The target was restriction endonuclease subunit S from Eubacteriales.

Target sequence: MKHMSYFKLGDSSTTLNTGLVISRKKSEDDDGYKYKILTLRSFNENGYLDTQYLDGFISNEKLDDKQITQEGDIIVRLSYPNTAIYIPRELEGIVVTSLFIIIRIKTEYVLPKYVQIYLNSENVKRQLVGNIIGSVLSIVKASSFREIEIPIYPVEYQDKVIDMNELILKEKKLLNKLIEKKTMYHKGIMRKMFE

Starting minibinder sequence: MKKEELQEIFEEIFEAFEKLLAKIESKFSEKIKKNKGISDDDIKEYLKKVINLLKKLLKFEDDLNPENGIKAIKAMKDLYEFFKKIQ

Here is the predicted structure of the unmutated complex.
């Protein structure tokens, strides 16, 4: 399908903010405002959040909404592999650190979930390689995301992209589960062989 | 039927599944290269049938009994009929 035009991620209808510098907000003791906090490990390379790898964080003050996940947010890790995730309603209220950027889109031209999927595309990954500022760990400048151009399709087609991505992830998860079960079965066979 | 026999049936279905997936994906690649009209709807139908088969296989492995085996075989046949349709 041919796209209609491009949406620049740095458009005025979008906010891009870096996350919290946590050293100034961390409580010195067990008293304070309790949060869950994003970690690099919680970003699964397939573009979703693994909540088992979230950490706890106790803040000395109530944190600003700019630094906490909201439904519709796109969170991108600045270090390799620059995975983008979409924040559904059930994952609101999680602290975002300066290891990430928060993208909030206020226009109807592009769906946030569609943008999140595009940001994980090979085209974007190749574009980001040219903006690396670190030699050991490839770290992308936050400002580089403002220059990314998102192809605009009719919203109906953006929904088709979203639906296709959901099916692909579901298939992959089921295949991985079958592989895990078969692997455990094979290990059991070999254990009996050595008894 | 003994559980050892049901496990062998599971393995046979899984191997047939792997081979059929390879054939379907090869056919998709062929049609895309020739610009012969594989629609998004065809791809979605494929993925939904694979997902259904995977669910039946997981249930069959988790609870080895003839009824779950039959359900897995029916889902496998449905995917095979899809492959025949896209020929």
């Amino acid at each position: 399908m041919k796209h209609m035009s491009y949406f620049k991620l740095g458009d005025s209808s979008t906010t891009l903010n870096t996350g919290l510098v946590i050293s100034r907000k961390k409580s010195e003791d067990d008293d304070g405002y309790k949060y869950k906090i994003l970690t690099l490990r919680s970003f699964n390379e397939n573009g979703y959040l693994d909540t088992q790898y979230l950490d706890g964080f106790i803040s000395n003050e109530k944190l600003d909404d700019k630094q906490i996940t909201q439904e519709g947010d796109i969170i991108v890790r600045l270090s390799y592999p620059n995975t983008a995730i979409y924040i559904p309603r059930e994952l609101e209220g999680i602290v975002v650190t300066s290891l990430f950027i928060i993208i909030r889109i206020k226009t109807e031209y592009v769906l946030p979930k569609y943008v999140q999927i595009y940001l994980n595309s090979e085209n974007v990954k190749r574009q980001l390689v040219g903006n690396i500022i670190g030699s050991v760990l490839s770290i992308v400048k936050a400002s580089s995301f403002r220059e990314i151009e998102i192809p605009i399709y009719p919203v109906e087609y953006q929904d088709k992209v979203i639906d296709m991505n959901e099916l692909i992830l579901k298939e992959k998860k089921l295949l991985n589960k079958l592989i895990e079960k078969k692997t455990m079965y094979h290990k059991g066979i070999m254990r009996k062989m050595f008894e | 039927m003994k559980k050892e026999e049901l496990q062998e049936i599971f393995e046979e279905i899984f191997e047939a599944f792997e081979k059929l997936l390879a054939k379907i994906e090869s056919k998709f690649s062929e049609k895309i290269k020739k610009n012969k009209g594989i629609s998004d709807d065809d791809i979605k139908e494929y993925l939904k049938k694979v997902i259904n088969l995977l669910k039946k296989l997981l249930k069959f492995e988790d609870d080895l009994n003839p009824e779950n085996g039959i359900k897995a075989i029916k889902a496998m046949k449905d995917l095979y009929e899809f492959f025949k349709k896209i020929q």

All structures and binding effects described here were predicted by computation, and none were measured.

## Design 1: p.Asp41Glu

Asp41, in binder helix 2, had no stable contact with the target. With p.Asp41Glu, the binder was predicted to bind just as tightly. The longer glutamate also found no partner, which probably explained the result, and the starting design remained the parent sequence.

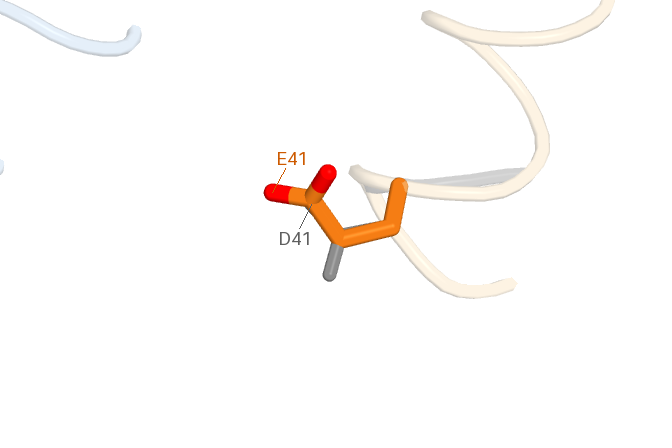
Close-up of p.Asp41Glu, with the old side chain in gray and the new in orange; target residues, otherwise blue, are too distant to appear. These views use one predicted model apiece and draw its polar contacts as dashes; a bond that most other predictions lack is treated as absent in the text.

## Design 2: p.Phe17Tyr

Phe17, in binder helix 1, did not consistently engage the target. In the predictions, p.Phe17Tyr was a non-event for binding and was not kept. Tyrosine reached target Leu175, but this contact apparently added little.

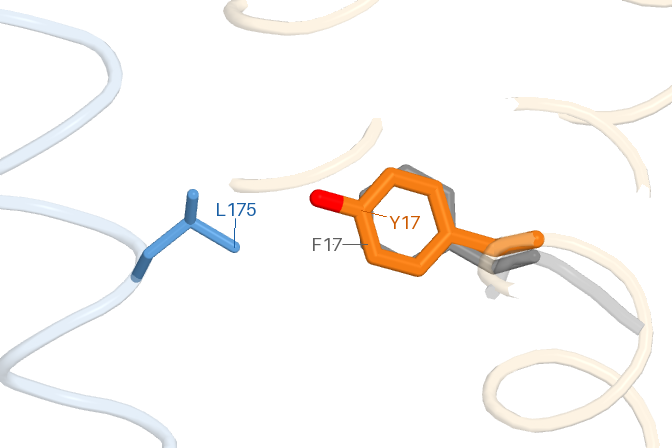
Binder change p.Phe17Tyr beside target Leu175.

## Design 3: p.Asp40Glu

Asp40, in binder helix 2, only grazed target Tyr157 and Met164. Modeling suggested that, upon p.Asp40Glu, the binder retained its affinity, so the parent sequence stood. Glutamate lay against target Lys160 without forming a salt bridge, perhaps merely exchanging one minor contact for another.

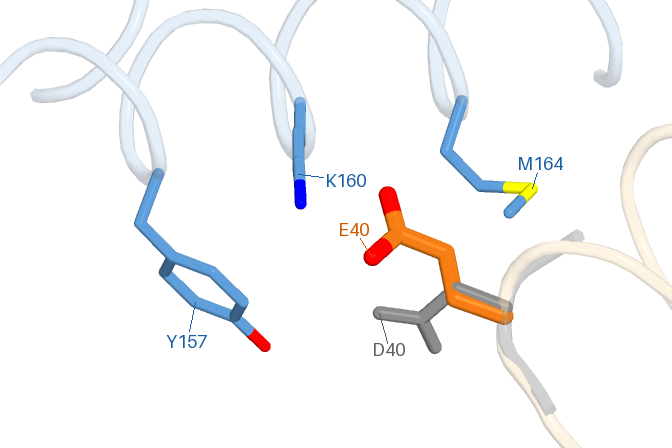
Binder change p.Asp40Glu with target Tyr157, Lys160 and Met164.

## Design 4: p.Asp40Phe/p.Lys44Leu

Two charged residues of binder helix 2 became hydrophobic: Asp40, near target Tyr157 and Met164, and Lys44, which rested on target Met164 and Leu167. With p.Asp40Phe/p.Lys44Leu, the modeled binder gripped the target about the same, and neither change was kept. Phenylalanine packed against Tyr157 and Met164, while leucine held Met164 but lost Leu167, so gain and loss may have canceled.

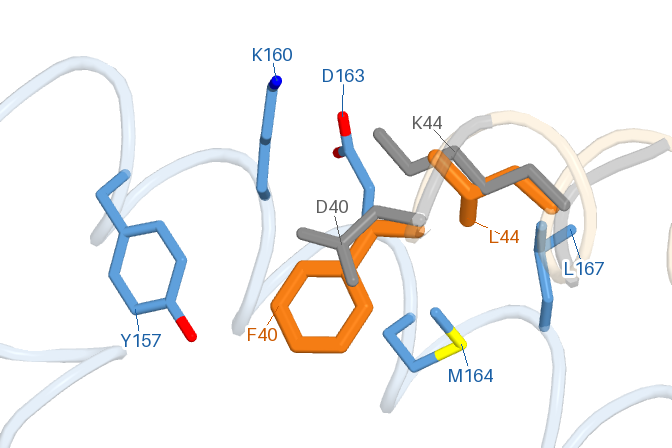
Binder changes p.Asp40Phe/p.Lys44Leu with target Tyr157, Lys160, Asp163, Met164 and Leu167.

## Design 5: p.Leu58Ala

Leu58, in binder helix 2, sat among target Leu174, Lys177, Leu178 and Lys181. By the model's reckoning, the p.Leu58Ala variant was a far weaker binder than the parent sequence, and it was discarded. It could not be placed reliably on the target. Alanine was probably too small to cover the nonpolar surface formed by the leucines and lysine stems.

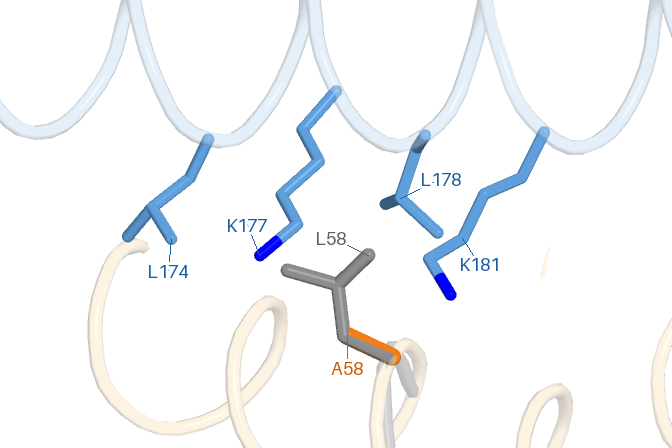
Binder change p.Leu58Ala, overlaid on the parent pose, with target Leu174, Lys177, Leu178 and Lys181.

## Design 6: p.Leu57Trp

Leu57, in binder helix 2, had no persistent target contact. With p.Leu57Trp, the binder was predicted to bind less tightly, and the change was dropped. Tryptophan reached target Leu178, but binder Glu61 lost its packing against target Lys181, and binder Glu25 approached the similarly charged target Glu171. The bulky ring may have shifted the binder unfavorably.

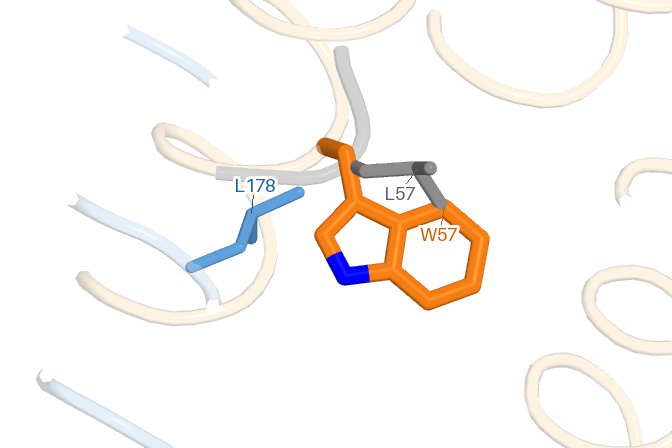
Binder change p.Leu57Trp beside target Leu178.

## Design 7: p.Glu11Asp/p.Phe14Leu

In binder helix 1, Glu11 formed a salt bridge with target Lys182, and Phe14 brushed target Leu178. As computed, p.Glu11Asp/p.Phe14Leu was neutral for binding and was not retained. Aspartate preserved the salt bridge and leucine gave up only a marginal contact, which likely accounted for the lack of effect.

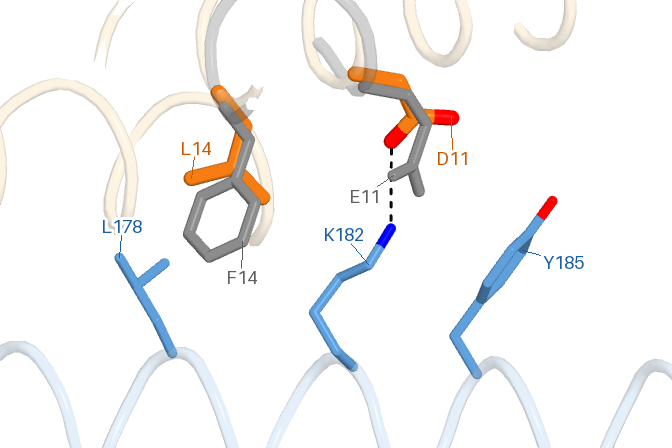
Binder changes p.Glu11Asp/p.Phe14Leu with target Leu178, Lys182 and Tyr185.

## Design 8: p.Phe17His/p.Asp62Thr

Binder Phe17 lacked a stable partner, whereas Asp62, in helix 2, formed a salt bridge with target Lys181. Modeling suggested that affinity was retained upon p.Phe17His/p.Asp62Thr, leaving the parent sequence in place. Histidine skimmed target Leu175, and threonine kept only a faint contact with Lys181. Binder Phe14 and Leu47 gained packing against target Leu178 and Met164, respectively, while binder Leu58 lost target Leu174 and binder Glu25 neared target Glu171. The salt bridge thus seemed either dispensable or compensated.

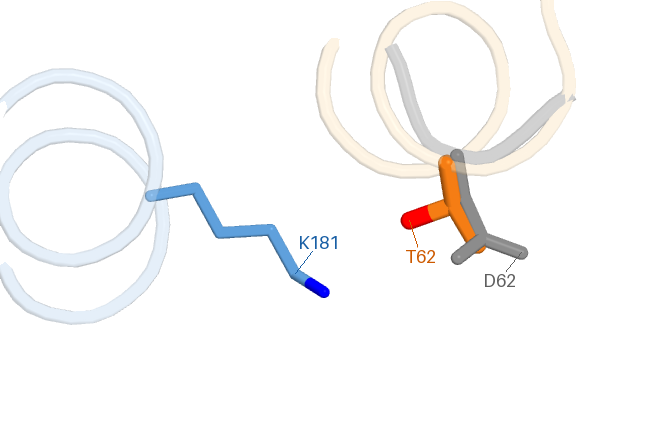
Binder change p.Asp62Thr beside target Lys181.

## Design 9: p.Lys48Phe/p.Leu58Met

In binder helix 2, Lys48 lay against target Leu167, and Leu58 against target Leu174, Lys177, Leu178 and Lys181. With p.Lys48Phe/p.Leu58Met, the predicted grip was far worse, and the pair was rejected. No dependable bound arrangement emerged. The earlier alanine result made the loss of Leu58 a plausible cause, although the two changes were not separated.

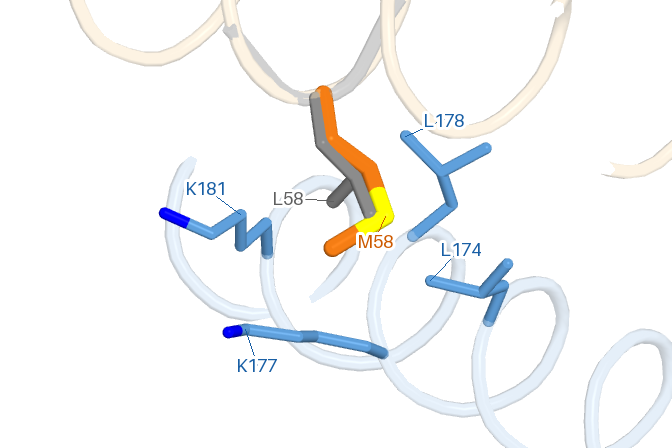
Binder change p.Leu58Met, overlaid on the parent pose, with target Leu174, Lys177, Leu178 and Lys181.

## Design 10: p.Ile51Arg

Ile51, in binder helix 2, nestled among target Leu167, Lys170, Glu171 and Leu174. The model rated p.Ile51Arg a far weaker binder than the parent sequence, and it was set aside. Its position on the target was uncertain. Although Glu171 offered an opposite charge, a long cationic side chain probably fitted poorly between the leucines and beside Lys170.

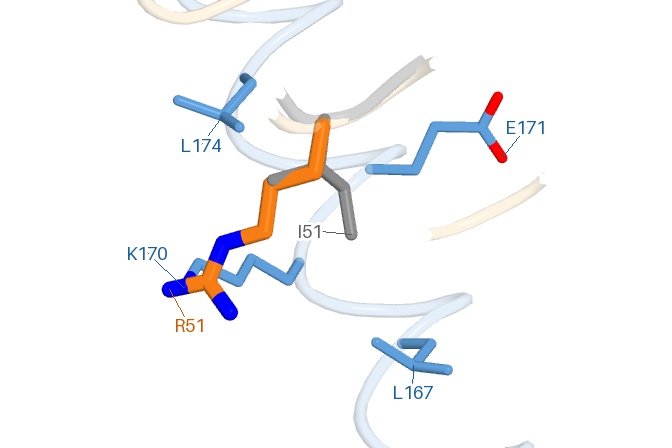
Binder change p.Ile51Arg, overlaid on the parent pose, with target Leu167, Lys170, Glu171 and Leu174.

## Design 11: p.Phe14Ser

Despite its size, Phe14 in binder helix 1 made only glancing contact with target Leu178. With p.Phe14Ser, the binder was predicted to bind more tightly, and this became the parent sequence. Serine itself touched target Leu178 and Lys182 only lightly. However, binder Phe10 and Phe17 now packed against Leu178, and binder Glu11 against target Tyr185. In helix 2, Leu58 lost packing with target Leu174 and Lys181, as did Glu61 with Lys181. A small side chain may have let helix 1 settle closer, in a way the leucine of design 7 did not.

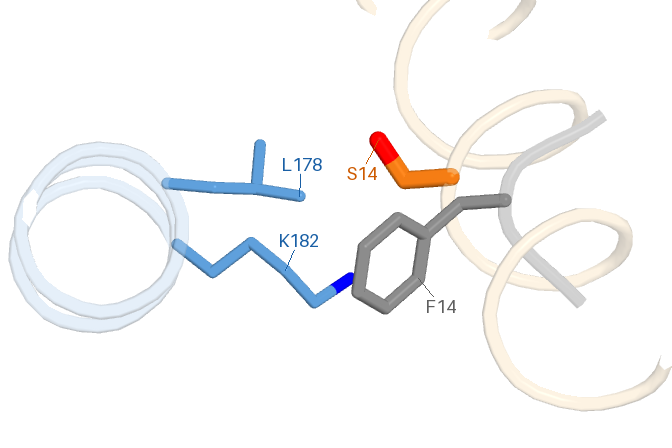
Binder change p.Phe14Ser with target Leu178 and Lys182.

## Design 12: p.Leu54Ile

Leu54, in binder helix 2, now contacted target Leu174, Leu175 and Leu178. In the predictions, p.Leu54Ile was a large loss for binding and was not kept. Isoleucine held Leu174 and Leu175 but missed Leu178, and binder Glu11 lost its salt bridge with target Lys182. Branching nearer the backbone may have disturbed packing on which this particular parent sequence depended.

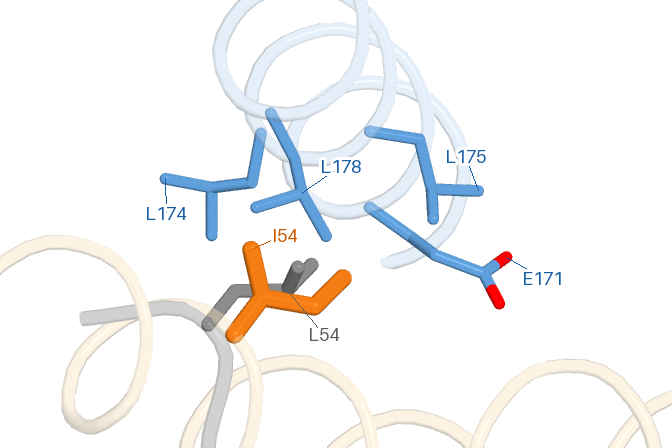
Binder change p.Leu54Ile with target Glu171, Leu174, Leu175 and Leu178.

## Design 13: p.Lys44Phe

At this stage, Lys44 in binder helix 2 packed only against target Leu167. Modeling suggested that, upon p.Lys44Phe, the binder gained affinity, and the change was carried forward. The ring spread across target Lys160, Asp163, Met164 and Leu167. Binder Asp40 gained packing and a salt bridge with Lys160, and binder Leu58 recovered target Leu174. A broad aromatic face probably covered this patch better than lysine, or than the leucine of design 4, where Asp40 had also been replaced.

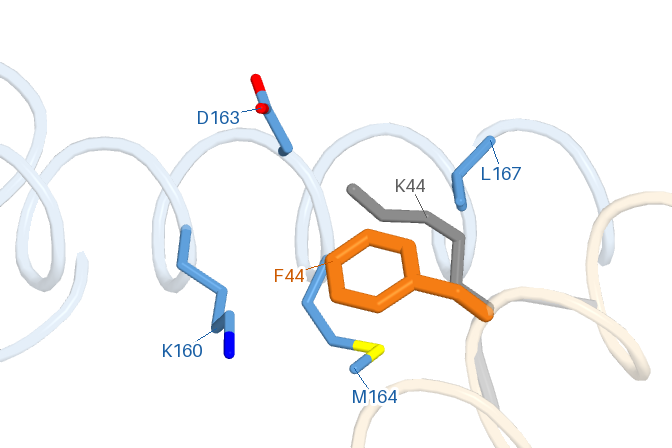
Binder change p.Lys44Phe with target Lys160, Asp163, Met164 and Leu167.

## Design 14: p.Glu18Leu/p.Leu21Lys

In binder helix 1, Glu18 scarcely reached target Lys182, and Leu21 grazed target Glu171 and Leu175. With p.Glu18Leu/p.Leu21Lys, the modeled binder gripped the target better, and both changes entered the parent sequence. Leu18 packed against Lys182, while Lys21 lay along Leu175 and formed a salt bridge with Glu171. Binder Ser14 also settled against target Leu178 and Lys182, and binder Glu15 formed a salt bridge with the latter. Lysine's nonpolar stem and charged tip seemed suited to the adjacent leucine and glutamate, but neither change could be credited alone.

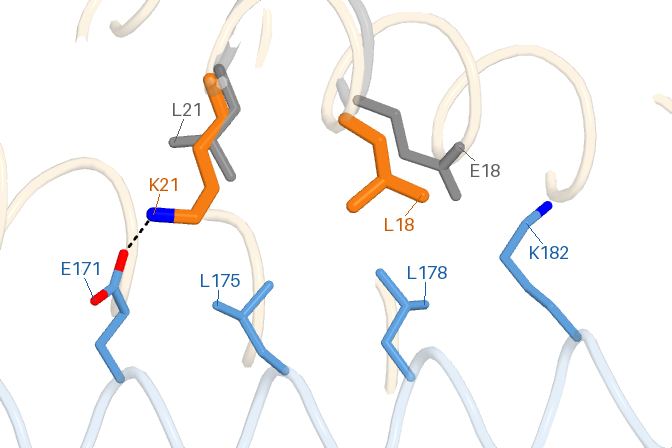
Binder changes p.Glu18Leu/p.Leu21Lys with target Glu171, Leu175, Leu178 and Lys182.

## Design 15: p.Glu61Tyr

Glu61, in binder helix 2, by now both packed against target Lys181 and formed a salt bridge with it. By the model's reckoning, p.Glu61Tyr was as good a binder as the parent sequence, which was retained. Tyrosine kept the packing without the charge pair, again suggesting that a salt bridge to Lys181 was not essential.

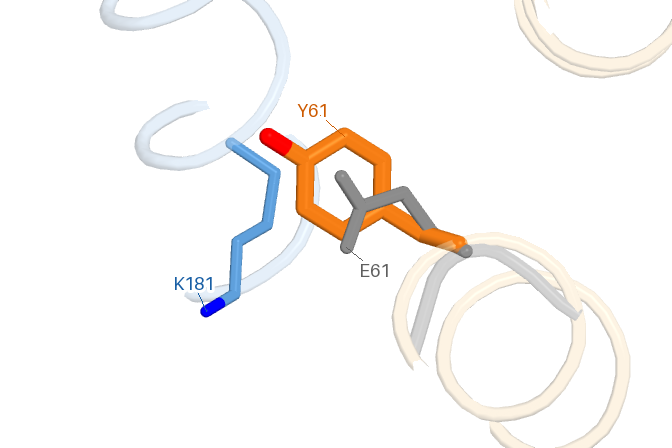
Binder change p.Glu61Tyr beside target Lys181.

## Design 16: p.Lys21Arg/p.Leu54Ile

Binder Lys21 engaged target Glu171 and Leu175, and binder Leu54 contacted target Leu174, Leu175 and Leu178. With p.Lys21Arg/p.Leu54Ile, the binder was predicted to bind about as tightly, and the pair was not adopted. Arginine reproduced lysine's contacts, and isoleucine again missed Leu178. Binder Ser14, Leu58 and Glu61 lost packing with target Leu178, Leu174 and Lys181, respectively. The contacts did not explain why isoleucine was tolerated here; arginine or the changes adopted since design 12 may have compensated.

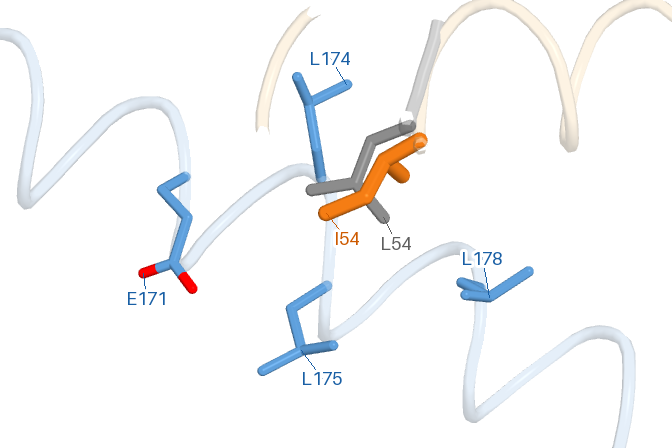
Binder change p.Leu54Ile among target Glu171, Leu174, Leu175 and Leu178.

## Final design and target preferences

Design 14 was the best overall. It carried p.Phe14Ser/p.Glu18Leu/p.Leu21Lys/p.Lys44Phe and was predicted to bind far better than the starting design, with a confidently modeled interface.

Final sequence: MKKEELQEIFEEISEAFLKLKAKIESKFSEKIKKNKGISDDDIFEYLKKVINLLKKLLKFEDDLNPENGIKAIKAMKDLYEFFKKIQ

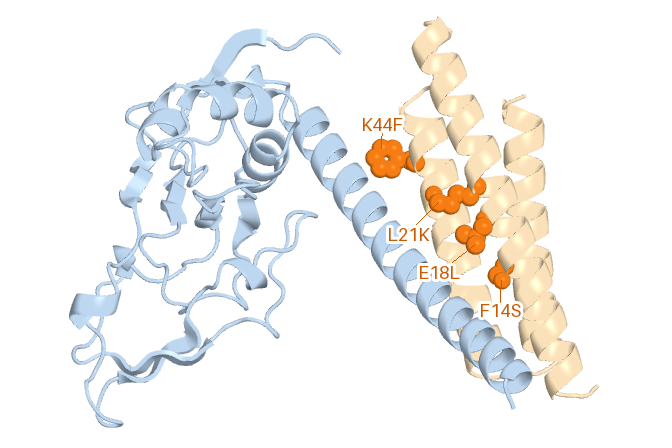
The final complex, with the target in pale blue, the binder in pale orange and side chains differing from the start as orange spheres.

The predictions favored a hydrophobic ridge on binder helix 2, with Ile51, Leu54 and Leu58 covering target Leu167, Leu174, Leu175 and Leu178. An aromatic residue at binder position 44 extended this ridge over target Met164, beside a salt bridge from binder Asp40 to target Lys160.

On helix 1, they favored a small residue at position 14, where serine ultimately hydrogen-bonded to target Lys182 while binder Phe10 and Phe17 met target Leu178. They also favored leucine at 18 together with a long cationic side chain at 21, facing target Glu171. Acidic residues at binder positions 11 and 15 paired with Lys182.

The changes tried at binder positions 17, 40, 41, 61 and 62 made little predicted difference. The predictions argued against arginine at 51, alanine at 58, tryptophan at 57 and the combination p.Lys48Phe/p.Leu58Met. At position 54, leucine was the safer choice, since isoleucine was tolerated in one sequence and very costly in another.